# Nanobody design against a bacterial DUF302 domain-containing protein

Target, a bacterial DUF302 domain-containing protein: MNSALKTWLIPLALLTPALALTPQSPRPPLEFQVESRYDFDSTVAAIIAEAPAHKFTVLKVHEMSKTLAERGFPRKEPATIIEVCNAKAASTALNLDIRSGLMMPCPVMVYQKEGRTYVMTNDTRILSDFYTGGAPMKLTGQDVYLALTKILNAVKK

Starting nanobody, numbered sequentially along the chain: QVQLQESGGGLVQAGGSLRLSCAASGRTYSVLAMGWFRKAPGKEREFVAAINLQDGTTYYADSVKGRFAFSRDNAKNTVYLQMNSLKPEDTAVYYCVAGLSVAGPFSGRELYDYWGQGTQVTVSS

Backbone model:
Amino acid sequence: MNSALKTWLIPLALLTPALALTPQSPRPPLEFQVESRYDFDSTVAAIIAEAPAHKFTVLKVHEMSKTLAERGFPRKEPATIIEVCNAKAASTALNLDIRSGLMMPCPVMVYQKEGRTYVMTNDTRILSDFYTGGAPMKLTGQDVYLALTKILNAVKK
Amino acid sequence: QVQLQESGGGLVQAGGSLRLSCAASGRTYSVLAMGWFRKAPGKEREFVAAINLQDGTTYYADSVKGRFAFSRDNAKNTVYLQMNSLKPEDTAVYYCVAGLSVAGPFSGRELYDYWGQGTQVTVSS
Repeated sequence: MNSALKTWLIPLALLTPALALTPQSPRPPLEFQVESRYDFDSTVAAIIAEAPAHKFTVLKVHEMSKTLAERGFPRKEPATIIEVCNAKAASTALNLDIRSGLMMPCPVMVYQKEGRTYVMTNDTRILSDFYTGGAPMKLTGQDVYLALTKILNAVKK
Repeated sequence: QVQLQESGGGLVQAGGSLRLSCAASGRTYSVLAMGWFRKAPGKEREFVAAINLQDGTTYYADSVKGRFAFSRDNAKNTVYLQMNSLKPEDTAVYYCVAGLSVAGPFSGRELYDYWGQGTQVTVSS
């Protein structure tokens, strides 16, 4: 009767809980996103219209699907990148750490996936995680993040 | 895609006036700048006037400042160029242009992604 020996071997094999429960170090959020209540074209229009109310100039609209199709790489689902800039925030961040220019201008991505439309952009709160400038850089990143959140929330489902 | 349709060209005596119109259709929500270029025989295309559609700021070539005035009809995706005190050297084909960017000089051709077919303006002596 072999029941007792089988019970002894099972508990040891089930538990590497330290490895299975050891969390990966959380990464800072690199982006944030909303689902739009509008179709693709109306979402792009609404983001462009909303940006100036929050001190952003729309610098350029990249019709990426059109550009890619013209170069022989058509996409089934549309994507557009809207470049937005707050000149005061940009000047402040550049004066604190010139490397912050690699995060500029802020891209606002509008894309469709499986019939749903999404808007995403960089989480500018990460500026103080990667760059110098202390509390002024942190405040700048937070102010831009708040303004970008208001822009995205204008279309949020 | 954006289509541009010019109108209002024609023949006018020196010192006269014309008003050009440009109607935009298609995905007009992506258009951030509109303007006018002109091409006279034997010359390169040159900048005439432009508007930043976000803030209404207008730009003019030195040769037309004080004589030409840019305006728009917000409801109709239409811009206008009022041309006063016309001179024979203003004779050209005038092209409406639309750009998806304001991140460069408004006098630069590279700012403009869409071009109309042009309308002839002829100023007689």

All structures and binding outcomes here are computed predictions, with no affinity measurements behind them.

## Trial 1: S30T and R109A

S30T with R109A moved predicted binding neither up nor down. In the nanobody's CDR1, S30 rested against the target's V61, and threonine kept that contact. Position 109, in CDR3, had no lasting contact as either arginine or alanine. With the contacts at both positions unaltered, the starting design remained the current lead.

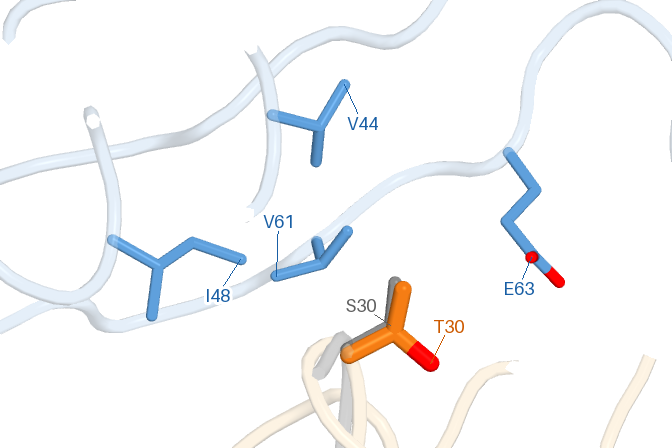
S30T near target residues V44, I48, V61 and E63, with the old side chain in gray, the new one in orange and the target's residues in blue. Throughout, dashed lines are the polar contacts of just the one model drawn; the description keeps to bonds found in a majority of the models.

## Trial 2: Y29F and S101R

Y29F with S101R was a large predicted setback. Y29, in CDR1, lay against D41, V44 and A45 on a target helix and hydrogen-bonded to D41. Phenylalanine kept the packing but lost the bond. In CDR3, arginine gave up S101's hydrogen bond to the backbone of target L59 and put a positive charge beside target K60. Either change could have been responsible, and new packing of the binder's R27 on D41 did not compensate.

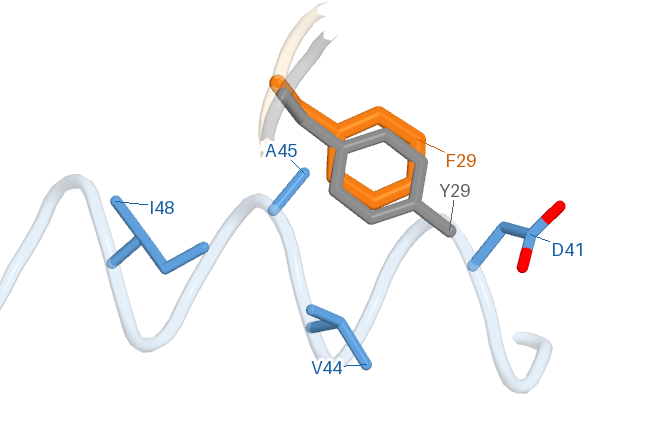
Y29F with target residues D41, V44, A45 and I48.

## Trial 3: L32P

L32P probably left the nanobody binding far less tightly. L32, in CDR1, had packed against V58 and K60 on a target strand, and the proline variant could not be placed reliably on the target. Proline is shorter and restricts the backbone, so it may have both removed that packing and distorted the loop.

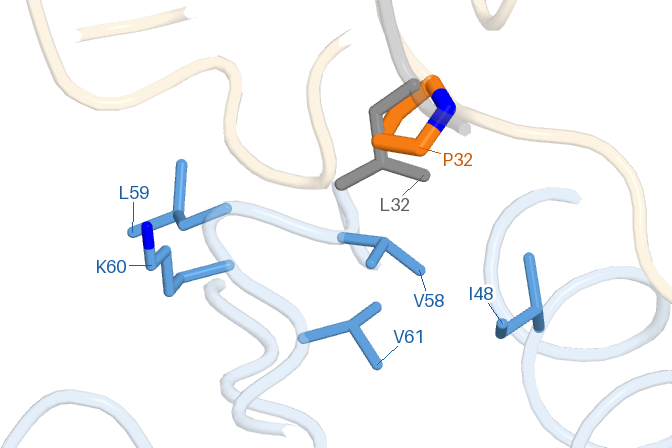
L32P with target residues I48, V58, L59, K60 and V61.

## Trial 4: Y29P and S101G

With Y29P and S101G, predicted affinity fell sharply. Proline touched only the target's A45, losing the tyrosine's contacts with D41 and V44. Glycine had no hydroxyl to offer the L59 backbone and only grazed L59 and K60. Two salt bridges appeared, from binder R27 to target E63 and from binder D113 to target K60, but apparently could not offset the combined losses.

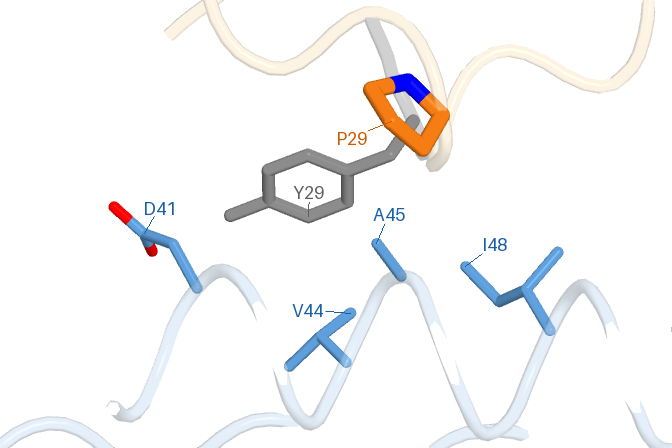
Y29P with target residues D41, V44, A45 and I48.

## Trial 5: R27N and S101R

The variant with R27N and S101R was predicted to perform far worse than the current lead. R27, in CDR1, had formed a salt bridge with the target's D41, which neutral asparagine cannot do, and arginine again displaced the serine next to K60. No dependable complex emerged. Both changes plausibly worsened the charge match, though their effects could not be separated.

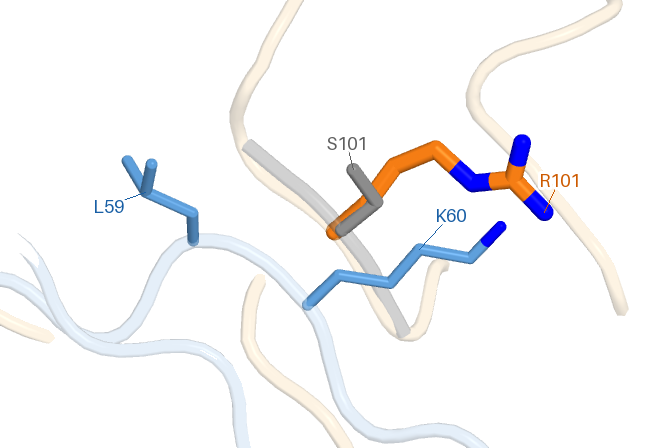
S101R with target residues L59 and K60.

## Trial 6: Y29T and L100I

Y29T with L100I sent predicted binding steeply downward, and the binding mode became uncertain. L100, in CDR3, had shared a backbone hydrogen bond with target V61 while packing against V61 and E63. Isoleucine can keep such a bond, but branches closer to the backbone and may have fitted differently. Threonine has much less reach toward the helix than Y29 had, so the loss could have come from either position.

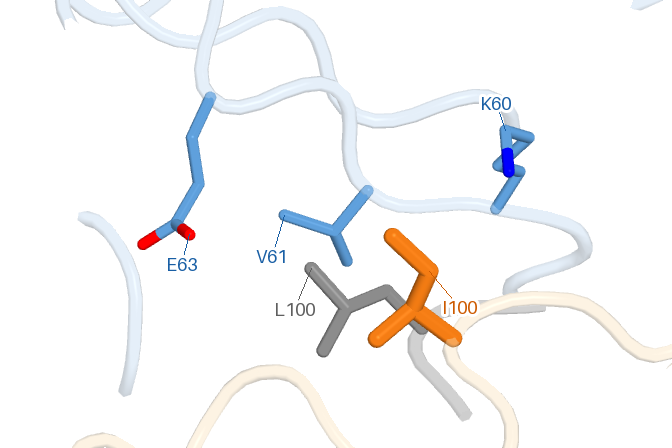
L100I with target residues K60, V61 and E63.

## Trial 7: Y29R

Y29R was a major setback in the prediction. Arginine might seem a natural partner for the target's D41, but the model found no convincing placement for this variant. The tyrosine had also covered V44 and A45, and I would infer that a flexible, charged side chain was a poor substitute on that nonpolar surface.

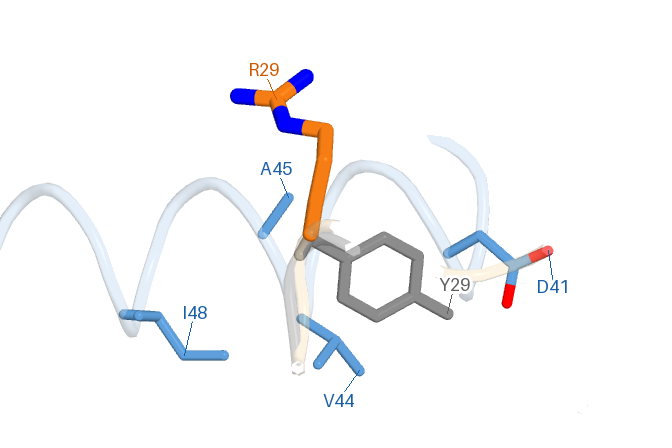
Y29R with target residues D41, V44, A45 and I48.

## Trial 8: L32Y and L100H

L32Y with L100H was expected to loosen binding greatly. The two leucines had packed along the same target strand, L32 on V58 and K60, and L100 on V61 and E63. Rigid, more polar rings may have fitted there less well, but without a trustworthy structure neither change could be singled out.

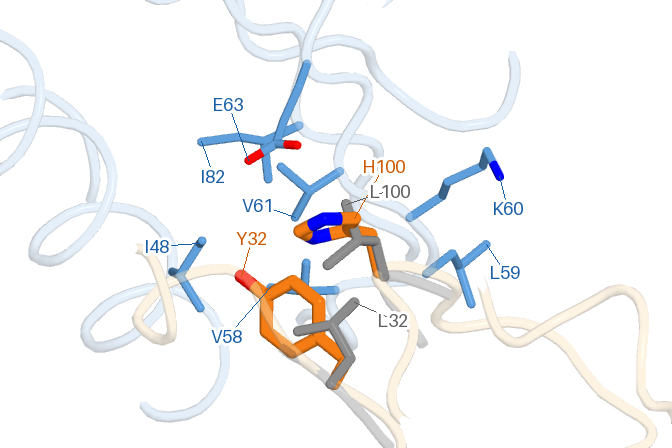
L32Y and L100H laid onto the earlier design's pose, with target residues V58, K60, V61 and E63 among those drawn.

## Trial 9: L32N and Y114F

As a result of L32N and Y114F, modelled affinity dropped a long way. Asparagine put a polar amide where leucine had met the target's V58. Y114, in CDR3, had packed on target K66 and hydrogen-bonded to E63, a bond that phenylalanine's bare ring cannot make. Either loss might explain why no well-defined complex was found.

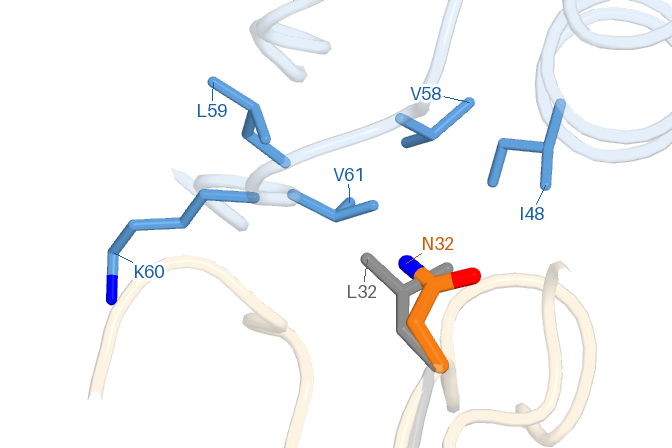
L32N laid onto the earlier design's pose, with target residues I48, V58, L59, K60 and V61.

## Trial 10: S101P

The S101P variant fared far worse than the current lead in the prediction, with no reliable binding mode. S101 had bonded to the target's L59 backbone, and its neighbours L100 and V102 made backbone-to-backbone hydrogen bonds with V61 and L59. Proline removes the hydroxyl and probably also upset the shape of this short paired segment.

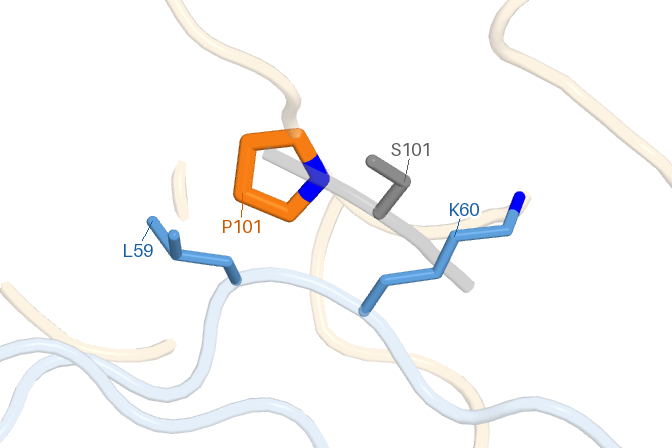
S101P laid onto the earlier design's pose, with target residues L59 and K60.

## Trial 11: Y29W and S30W

Y29W with S30W moved predicted binding upward, and this variant became the current lead. W29 touched only the target's A45, giving up the tyrosine's hydrogen bond. W30, however, reached far beyond the serine's lone contact with V61. It packed against F40, D41, V44 and A45 on the helix and E63 and T80 on the strands, and hydrogen-bonded to the D41 backbone.

Elsewhere in the binder, R27 gained a salt bridge to target E63, and A103 packed on target L59 and formed a backbone hydrogen bond with it. Broader coverage of the target plausibly helped, but the credit belonged to the two changes together.

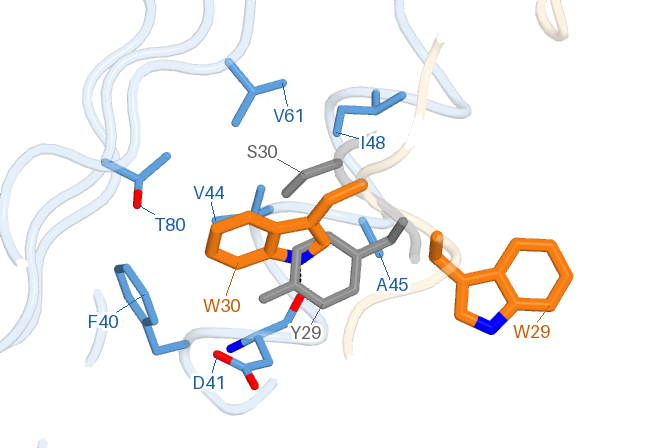
Y29W and S30W with target residues F40, D41, V44, A45, I48, V61 and T80.

## Trial 12: W30V

W30V was a roughly neutral change in the prediction. Valine touched only the target's V61, losing the tryptophan's broad packing and hydrogen bond, while the binder's W29 picked up contact with D41. That may have compensated in part, though the contacts did not fully explain the tie. W30 was evidently dispensable alongside W29, but the current lead kept both.

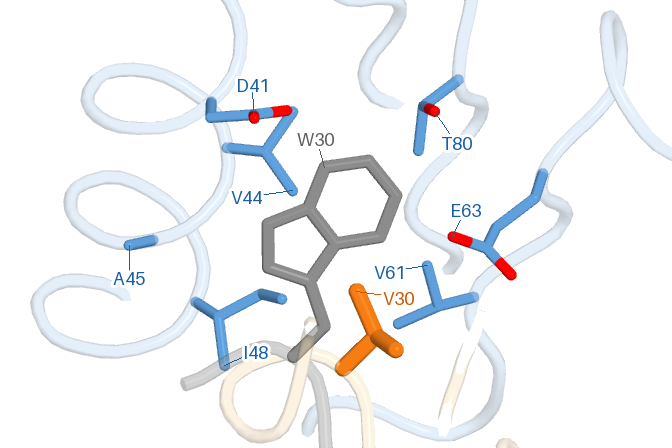
W30V with target residues D41, V44, A45, I48, V61, E63 and T80.

## Trial 13: S101H and V102Y

S101H with V102Y probably weakened binding by a wide margin. S101 and V102 had both hydrogen-bonded to the backbone of target L59, and had packed on K60 and L59, respectively. The variant could not be positioned with any certainty. Two rings may have crowded a segment that needed to lie close to the strand, although one alone might have been enough.

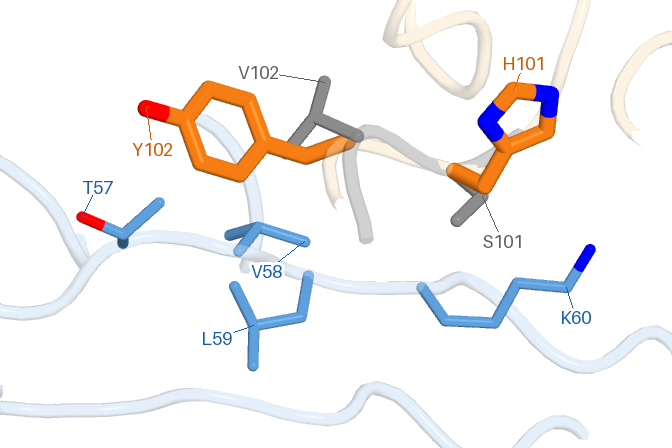
S101H and V102Y with target residues T57, V58, L59 and K60.

## Trial 14: R27N and Y114K

R27N and Y114K together brought a large decrease in predicted affinity and left the complex poorly defined. In the current lead, R27 formed salt bridges with the target's D41 and E63, while Y114 hydrogen-bonded to E63 and K66. Asparagine removed the charge that served both acids. Lysine could in principle pair with E63, but might also be repelled by K66.

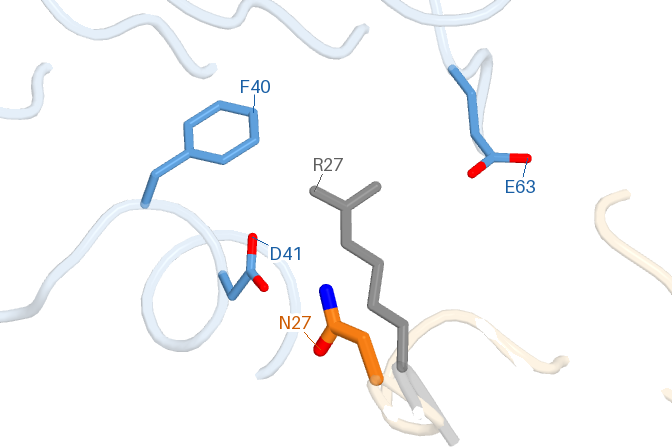
R27N laid onto the earlier design's pose, with target residues F40, D41 and E63.

## Trial 15: L100N

The L100N variant was predicted to bind far worse than the current lead and had no credible placement. L100 had packed on the target's E63 and made a backbone hydrogen bond to V61. Asparagine retains the same backbone groups, so the result suggested that leucine's nonpolar side chain mattered too, perhaps by seating the loop and shielding that bond from water.

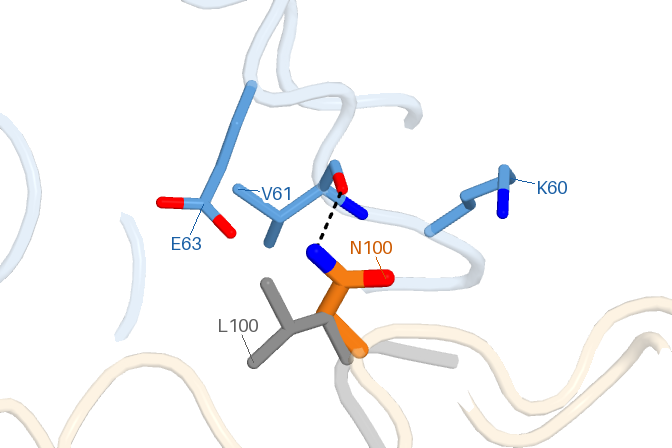
L100N with target residues K60, V61 and E63.

## Trial 16: R27H

R27H shifted predicted binding downward. Histidine still packed on the target's D41 and hydrogen-bonded to it, but the salt bridges to D41 and E63 were gone. The binder's W30 gained contact with target I48, which was not enough to rescue the variant. A shorter, mostly neutral side chain seemed unable to replace arginine between the two acids.

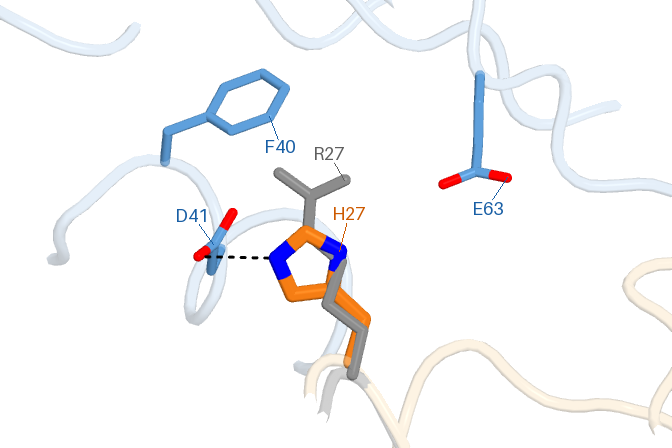
R27H with target residues F40, D41 and E63.

## Trial 17: W29L

W29L was a predicted improvement and became the current lead. Leucine kept the tryptophan's only contact, with the target's A45, and the neighbouring W30 now reached I48. A smaller hydrophobic residue may have let W30 settle better against the helix. The I48 contact had also appeared with R27H, however, so it was no guarantee of a gain by itself.

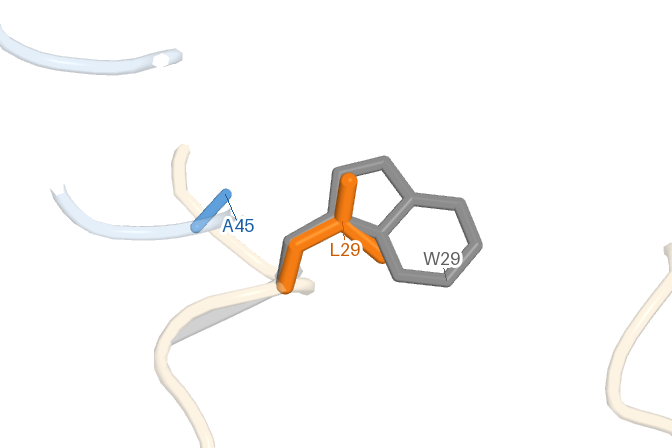
W29L with target residue A45.

## The final design

The best design overall came from trial 17: QVQLQESGGGLVQAGGSLRLSCAASGRTLWVLAMGWFRKAPGKEREFVAAINLQDGTTYYADSVKGRFAFSRDNAKNTVYLQMNSLKPEDTAVYYCVAGLSVAGPFSGRELYDYWGQGTQVTVSS

It differed from the start only by Y29L and S30W, yet was predicted to bind far better, with a confidently modelled interface.

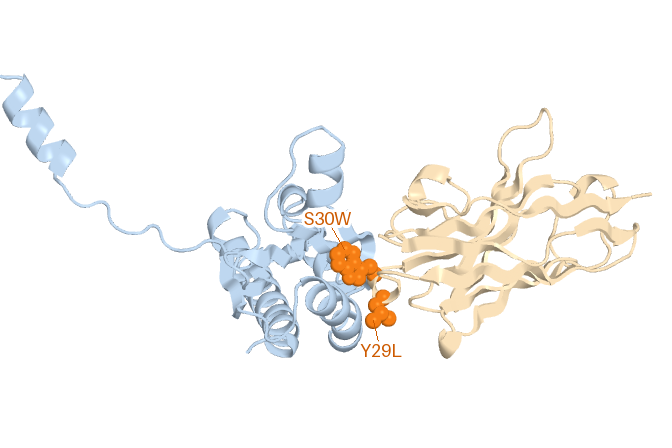
The final complex, with the target in pale blue, the nanobody in pale orange and the side chains that differ from the start as orange spheres.

## What this target wants from a binder

The predictions favored hydrophobic coverage of the target's helix by CDR1. The best combination was leucine at binder position 29, against A45, with tryptophan at 30, against F40, D41, V44, A45, I48 and V61. W29 with V30 matched the double tryptophan, so more than one arrangement appeared workable. Arginine at 29 was strongly disfavored.

Along the target's V58 to V61 strand, the models favored close backbone pairing by binder residues 100 to 103, with nonpolar leucine at 100 and small, hydrogen-bonding serine at 101. Every variant that altered 100, 101 or 102 fared far worse, as did every one that altered L32, though many carried a second change. The clearest things to avoid were proline at 32 or 101 and asparagine at 100, each tested alone. Positive charge beside target K60 was also suspect.

For the target's acidic D41 and E63, the predictions favored arginine at binder position 27, where it could reach both. Y114 bonded to E63 and K66 and seemed worth keeping, although it was never changed alone. Q54, in CDR2, hydrogen-bonded to the target's V58 backbone in both the starting and final designs, but its importance was not tested.